Nanobody variants against a DUF3168 domain-containing protein

The target was a DUF3168 domain-containing protein from Bacilli.

Target sequence: MIEFLETLNLMFREVFPESYLDTNDSEEIIYPYLTYSLNLENINRNTDGFYLDIDIFDNGSSTKNIYNIESLIRHHFDYELKFTDDIFLRYYFQRSIPIPTLSDTLKRRNMQLYCKIDWRNK

Starting nanobody: EVQLVESGGGLVQPGRSLTLSCAASGFTVRLHSTGWYRQAPGKQRELVAAIRRDVELYADSVKGRFTISRDNAKNSIYLQMNSLRPEDTALYYCAAGVREGSRFNLYWGQGTQVTVSS

In silico complex, binder last:
Amino acid sequence: MIEFLETLNLMFREVFPESYLDTNDSEEIIYPYLTYSLNLENINRNTDGFYLDIDIFDNGSSTKNIYNIESLIRHHFDYELKFTDDIFLRYYFQRSIPIPTLSDTLKRRNMQLYCKIDWRNK
Amino acid sequence: EVQLVESGGGLVQPGRSLTLSCAASGFTVRLHSTGWYRQAPGKQRELVAAIRRDVELYADSVKGRFTISRDNAKNSIYLQMNSLRPEDTALYYCAAGVREGSRFNLYWGQGTQVTVSS
């Protein structure tokens, strides 16, 4: 589990350095940033997969940066077939929807991927 | 060793243009996220522009006025700043996210001052 989460964090930070698991607890918030969360029911051998929820935040009048970050995520995860020596992941885009905020300038979108797990036992 | 060295800052009048340069060593700019951040006195550091692959990001306040670019042969990134305004006054930092083995590190330059004033 820890190796899995560390590898996932590395993958997100390679896409965009302001990437955080679950919440951005930074003292200074730098926009844009993203958070990612795993909707885990079971991650084990023979599980079919899990959902990856990605929230992208920006502060401004436009959502262009958010869409560009979504493009980077989709491109990056399309090329990542090998996750660890024993785990291969395939990503399937599910949806991207706007999420209302309490601020006129704070923009948020939720992007969801389905991540199919293929466990290779040697 | 990873190093980022900014240049091109200075004092300019409103409405004028300035080009910032960042020479990188110890990694290849083509393969990494790179960008420009700025911090004005009493304010939080903010992203100005970033480039990764062929995707560019811009702060809303600089869109249409600033352009980030990359020269892979010189291993450098640039920020073209047009139509400068007093609110663009800040210390500008070059930054890069670099994967080193199983670690990810965020590197910063020393910063170059841009002052927009009559």

All structures and binding effects described here were computed, not measured, and would need testing by experiment.

The first round made S33V/R52G in the binder (numbered sequentially, not by an antibody scheme). Ser33 in CDR1 had rested on target Pro17, while Arg52 in CDR2 had hydrogen-bonded to the backbone of target Glu14 and lain against Leu72. The pair was predicted to compromise binding severely and was dropped. The variant could not be placed reliably on the target. Glycine has no side chain to replace the arginine's contacts, which may have been the trouble, but the valine could also have contributed.

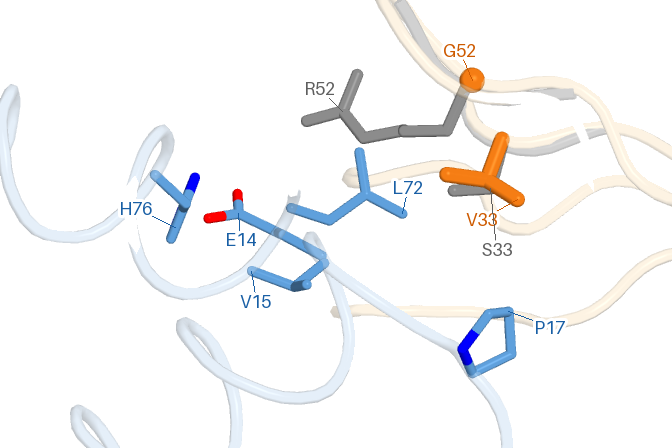
S33V/R52G laid onto the earlier pose, with old side chains gray, new ones orange, and target residues, including Glu14, Pro17 and Leu72, blue. Here and below, any dashes link polar atoms that lie close in one sampled model; the text counts only contacts that most of the models share.

Round two applied L57I/S102R to the starting design. Leu57 in CDR2 had sat among target Phe16, Asn65 and Ile69, and Ser102 in CDR3 had only grazed target Leu10. The predicted outcome was an improvement in binding, and this became the best design so far. Ile57 kept the leucine's partners and added target Pro32. Arg102 formed a salt bridge with target Glu3 and a hydrogen bond to Thr7, and binder Lys63 gained a hydrogen bond to target Ser62. A long cation reaching an acidic stretch of helix was a plausible source of the gain, although this round did not separate the edits.

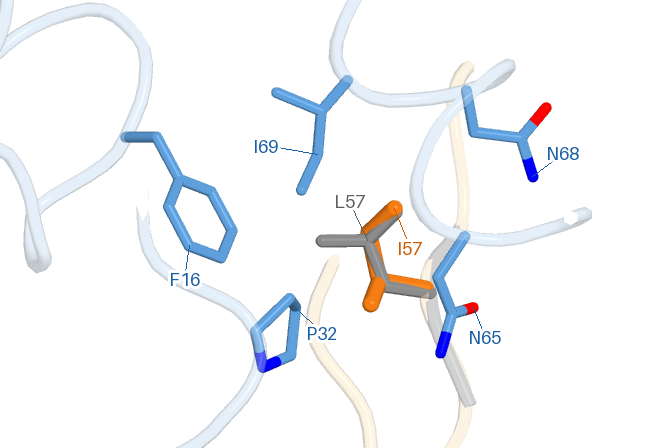
L57I beside target Phe16, Pro32, Asn65, Asn68 and Ile69.

Round three changed CDR3 with R99L/F104M. Arg99 had lain along target Leu10 and Glu14, forming a salt bridge with the latter, and Phe104 had covered target Arg13 and Pro17. The computed interface was far worse than that of the best design so far, and no dependable bound arrangement emerged. Leucine cannot pair with a carboxylate and methionine lacks a flat ring, so either loss could have been responsible.

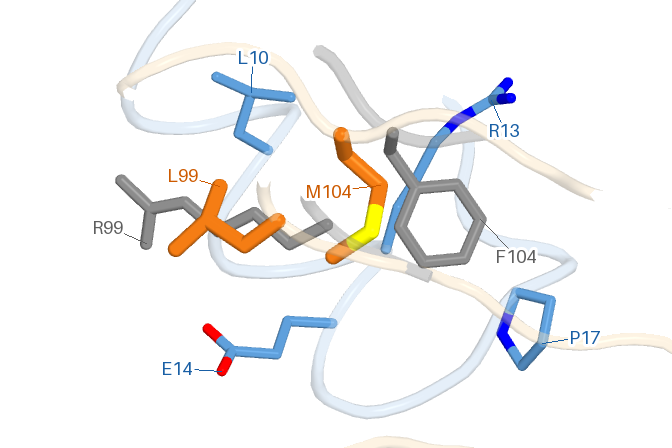
R99L/F104M with target Leu10, Arg13, Glu14 and Pro17.

Round four made R99Y alone, putting an aromatic ring where the arginine had met target Leu10 and Glu14. In the prediction, this appeared to weaken binding greatly. The model settled on no convincing complex, but here the loss could be assigned to one position. Tyrosine can pack and donate a hydrogen bond, so what it lacked was probably the arginine's charge or flexible reach.

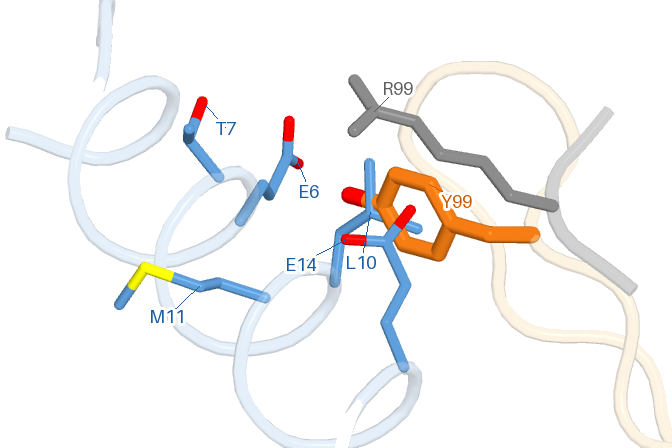
R99Y overlaid on the earlier pose, near target Leu10, Met11 and Glu14.

In round five, R52H/I57S altered the CDR2 arginine that touched target Glu14 and Leu72 and the isoleucine that contacted target Phe16, Pro32, Asn65 and Ile69. The result was a steep decline in expected binding, with the nanobody's position left uncertain. Histidine may have been too short to reach the Glu14 backbone, and serine too small and polar for a largely hydrophobic patch.

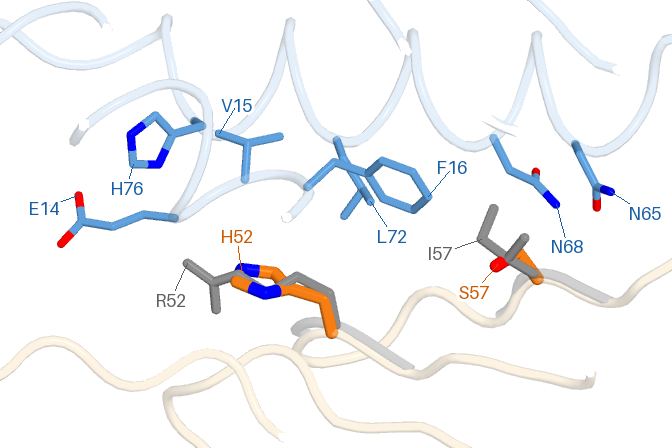
R52H/I57S set onto the earlier pose, with target Glu14, Phe16, Asn65 and Leu72.

Round six, R99H/R102S, replaced the CDR3 arginines that had paired with target Glu14 and Glu3, respectively. The modelled interface fell far below that of the best design so far and offered no trustworthy contacts. Histidine is mostly uncharged at neutral pH, so both salt bridges were presumably lost. Ser102 had been compatible with a defined complex in the starting design, which cast more suspicion on His99.

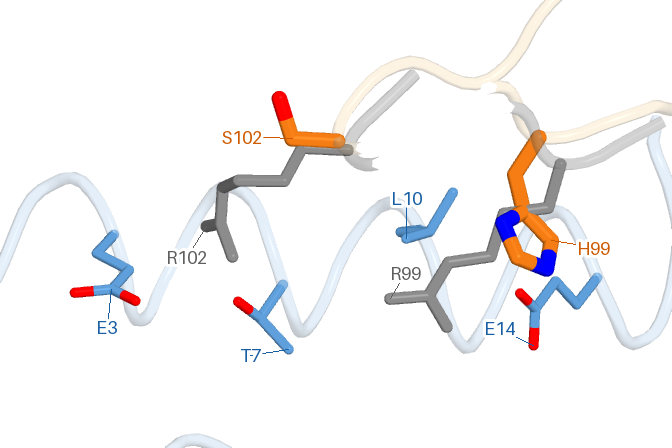
R99H/R102S alongside target Glu3, Thr7, Leu10 and Glu14.

Round seven tried I57M/R102K. Ile57 had occupied the patch around target Phe16 and Ile69, and Arg102 had engaged target Glu3 and Thr7. These edits were predicted to damage binding badly, and no clear binding mode remained. Both preserved the general chemistry, so the earlier contacts did not readily explain so large a loss. Methionine's shape or lysine's more limited hydrogen bonding might have mattered.

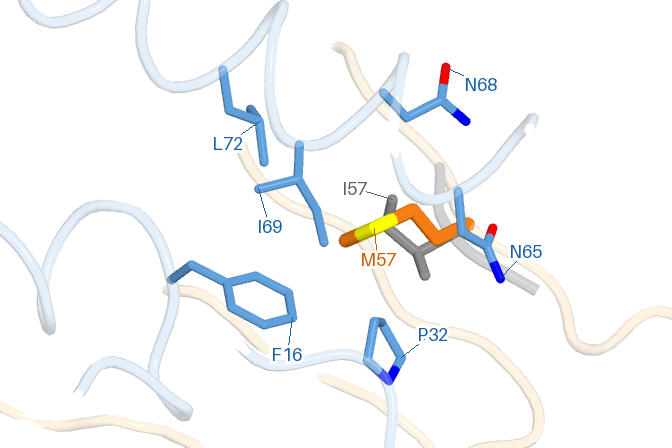
I57M among target Phe16, Pro32, Asn65, Ile69 and Leu72.

Round eight combined R53Y/R99W. Arg53 in CDR2 had leaned on target His75 and hydrogen-bonded to it, while Arg99 had contacted target Leu10 and Glu14. The computed outcome was a large drop in binding, without a credible placement on the target. Tryptophan, like the other replacements at 99, could not supply the salt bridge, and any separate effect of Tyr53 was hidden.

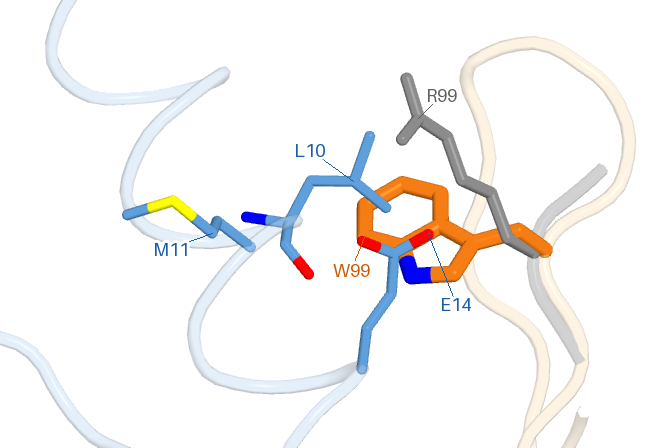
R99W superposed on the earlier pose, by target Leu10, Met11 and Glu14.

Round nine made R99H/R103F in CDR3, where Arg99 had paired with target Glu14 and Arg103 had only brushed target Leu10. The predicted interface was much poorer than that of the best design so far, and its geometry was unresolved. Loss of charge at 99 again offered the simplest reading, though a cost from Phe103 could not be excluded.

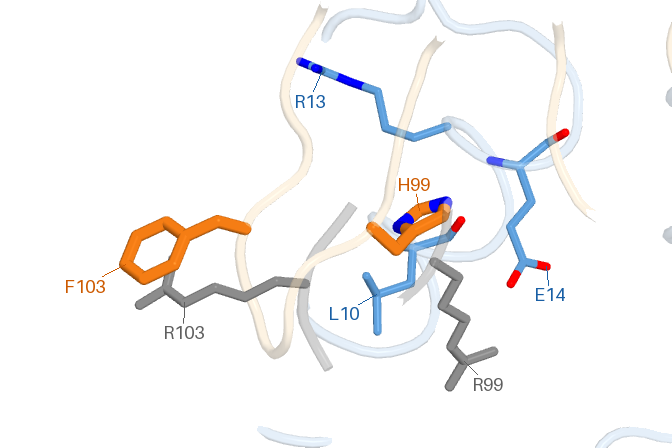
R99H/R103F next to target Leu10, Arg13 and Glu14.

Round ten introduced R52K/F104R. Arg52 had reached the backbone of target Glu14, and Phe104 had lain over target Arg13 and Pro17. Modelled binding appeared to suffer heavily, and the complex was too uncertain to read. Lysine keeps the charge but not arginine's planar hydrogen-bonding group, while an arginine at 104 might be repelled by target Arg13.

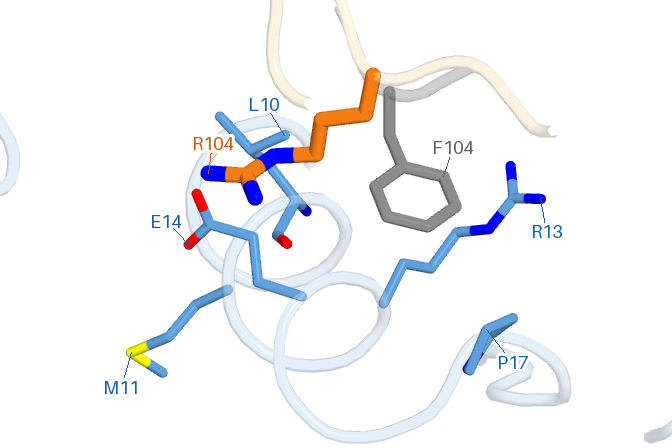
F104R placed on the earlier pose, with target Leu10, Arg13, Glu14 and Pro17.

Round eleven brought I57L/L106M. Ile57 had touched target Phe16, Pro32, Asn65 and Ile69, whereas Leu106 in CDR3 had scarcely reached target Pro17. Predicted binding improved, and both edits were carried forward alongside Arg102. The restored Leu57 gave up Pro32 but kept the other partners, Met106 settled against Pro17, and binder Ser33 gained a hydrogen bond to the backbone of target Val15. The longer, unbranched methionine may have closed a gap over the proline, though this round alone could not assign the credit.

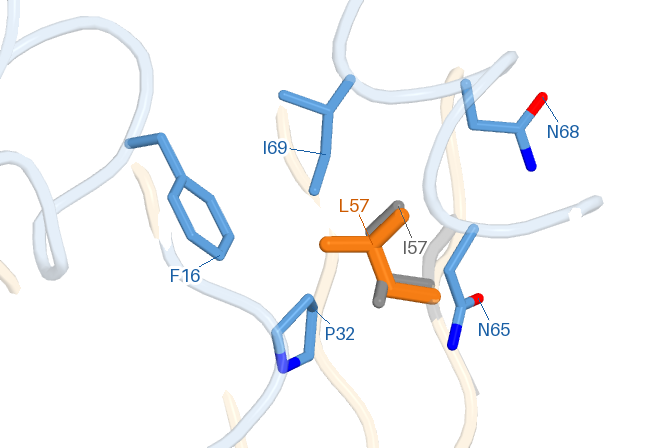
I57L with target Phe16, Pro32, Asn65, Asn68 and Ile69.

Round twelve tested R102N/F104E. In the best design so far, Arg102 now paired with target Glu6, and Phe104 still rested on target Arg13 and Pro17. The variant's computed interface was far worse, with no well-defined orientation. Asparagine would forfeit the salt bridge, and glutamate would put a charge against the nonpolar proline ring, either of which could have hurt.

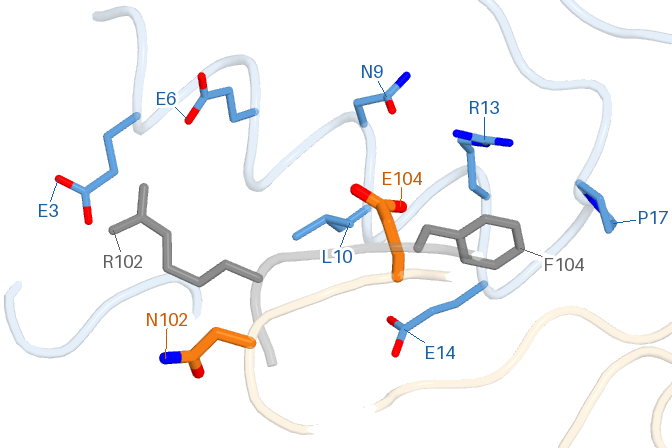
R102N/F104E mapped onto the earlier pose, near target Glu3, Glu6, Arg13 and Pro17.

Round thirteen made R53I/M106Y. Arg53 at this stage only skimmed target His75 and His76, and Met106 lay against target Pro17. The pair was predicted to impair binding greatly. Ile53 made glancing contact with target Leu72, and Tyr106 stayed on Pro17. Binder Ser33 lost its bond to target Val15, while framework Leu47 met target Pro32 and framework Asp60 bonded to the backbone of target Ser62. The bulkier tyrosine or the lost charge may have disturbed the fit, but these modest shifts did not account for the size of the fall.

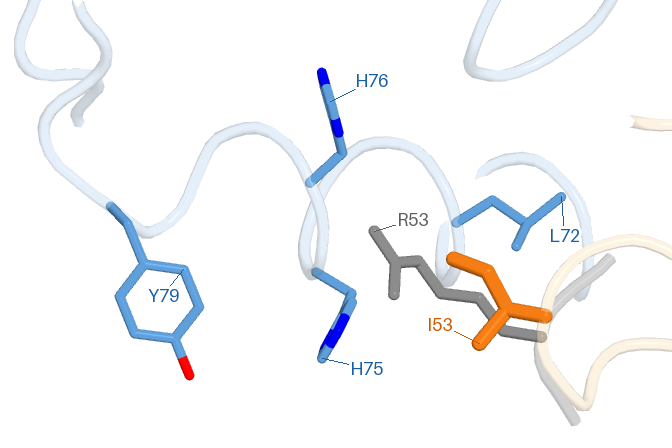
R53I beside target Leu72, His75, His76 and Tyr79.

Round fourteen made L57I by itself, where the leucine had contacted target Phe16, Asn65 and Ile69. There was essentially no change in predicted binding, so Leu57 stayed. Isoleucine traded Phe16 for target Pro32, apparently an even exchange. This pointed to Met106 as the useful edit in round eleven and, less directly because the background differed, to Arg102 in round two.

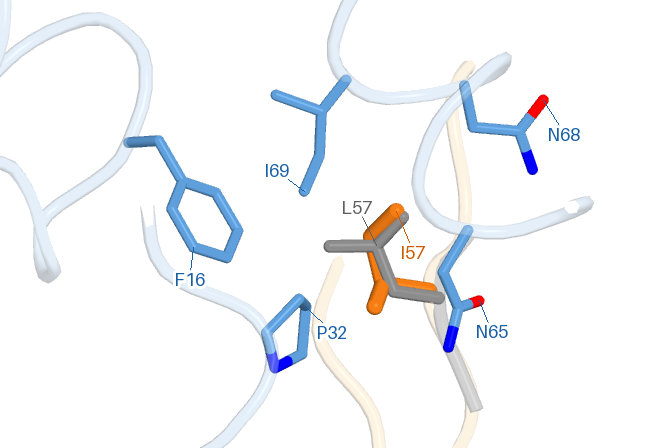
L57I amid target Phe16, Pro32, Asn65, Asn68 and Ile69.

Round fifteen introduced S33F in CDR1. The serine had been touching target Pro17 and hydrogen-bonding to the backbone of target Glu14 and Val15. The modelled interface was better than that of the best design so far, and the edit was kept. Phe33 surrendered those bonds but packed against target Phe16 and Pro17. Binder Arg52 also gained contact with target Val15, as did binder Phe104 with target Glu14. Burying this nonpolar loop surface was probably worth more than hydrogen bonds for which water could compete.

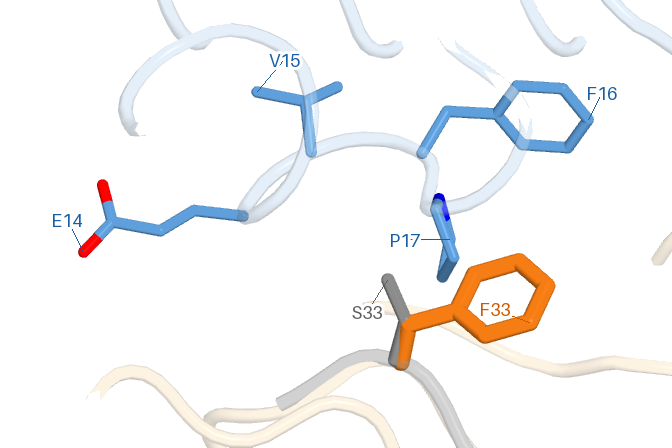
S33F with target Glu14, Val15, Phe16 and Pro17.

Round sixteen tried L57F, again at the leucine lying among target Phe16, Asn65 and Ile69. It was predicted to weaken binding and was not kept. Phe57 touched target Asn68 and Ile69, leaving Phe16 and Asn65. Binder Arg52 lost target Leu72, and binder Arg53 lost its hydrogen bond to target His75. In the framework, Gln44 moved from target Glu28 to Tyr31 and Asn59, and Tyr37 met target Ile30. The ring seemed too bulky for the site, shifting the nanobody as a whole.

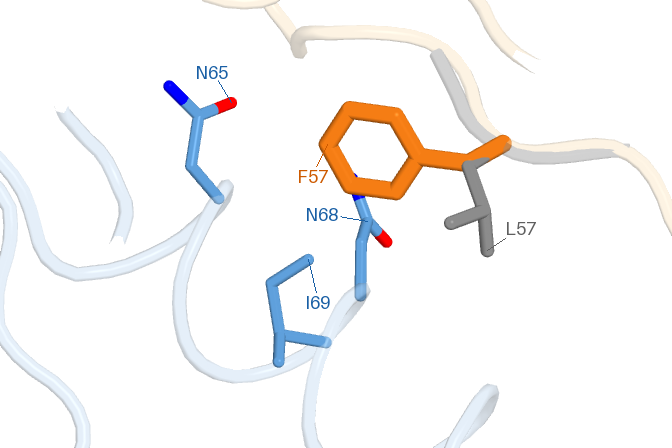
L57F, with the old binder laid onto the new pose, near target Asn65, Asn68 and Ile69.

The best design overall carried S33F/S102R/L106M. It was predicted to bind far better than the start, with a confidently modelled interface.

Final nanobody: EVQLVESGGGLVQPGRSLTLSCAASGFTVRLHFTGWYRQAPGKQRELVAAIRRDVELYADSVKGRFTISRDNAKNSIYLQMNSLRPEDTALYYCAAGVREGRRFNMYWGQGTQVTVSS

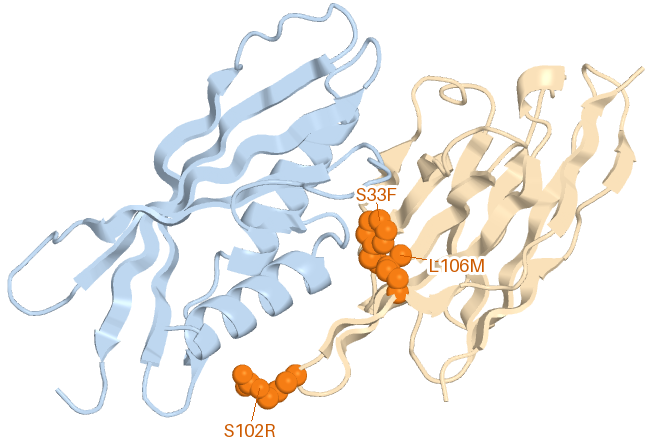
The whole final complex, with the target pale blue, the binder pale orange and the side chains changed by S33F/S102R/L106M as orange spheres.

The predictions favored nonpolar cover for the target's Phe16 and Pro17 loop, supplied by aromatic rings at binder positions 33 and 104 and a flexible methionine at 106. Along the target's first helix they favored long cations, with binder Arg99 pairing with Glu14 and binder Arg102 reaching Glu3 or Glu6. Position 57 suited a medium, branched aliphatic side chain, leucine or isoleucine, against target Asn65 and Ile69.

The favored design also kept binder Arg52 on the backbone of target Glu14 and binder Arg53 on target His75. Other contacts were never tested by an edit: binder Val55 against target Asn68 and Leu72, the backbone of binder Glu56 and Tyr58 bonded to target Asn68 and Asn65, framework Gln44 on target Glu28, and framework Asp60 bonded to target Ser61.

The clearest things to avoid, by these predictions, were an uncharged replacement for Arg99 and a phenylalanine at 57. Every variant that altered Arg52, Arg53 or Phe104, or removed Arg102, also fared far worse, but each carried a second edit, so the case for keeping any one of those residues was less certain.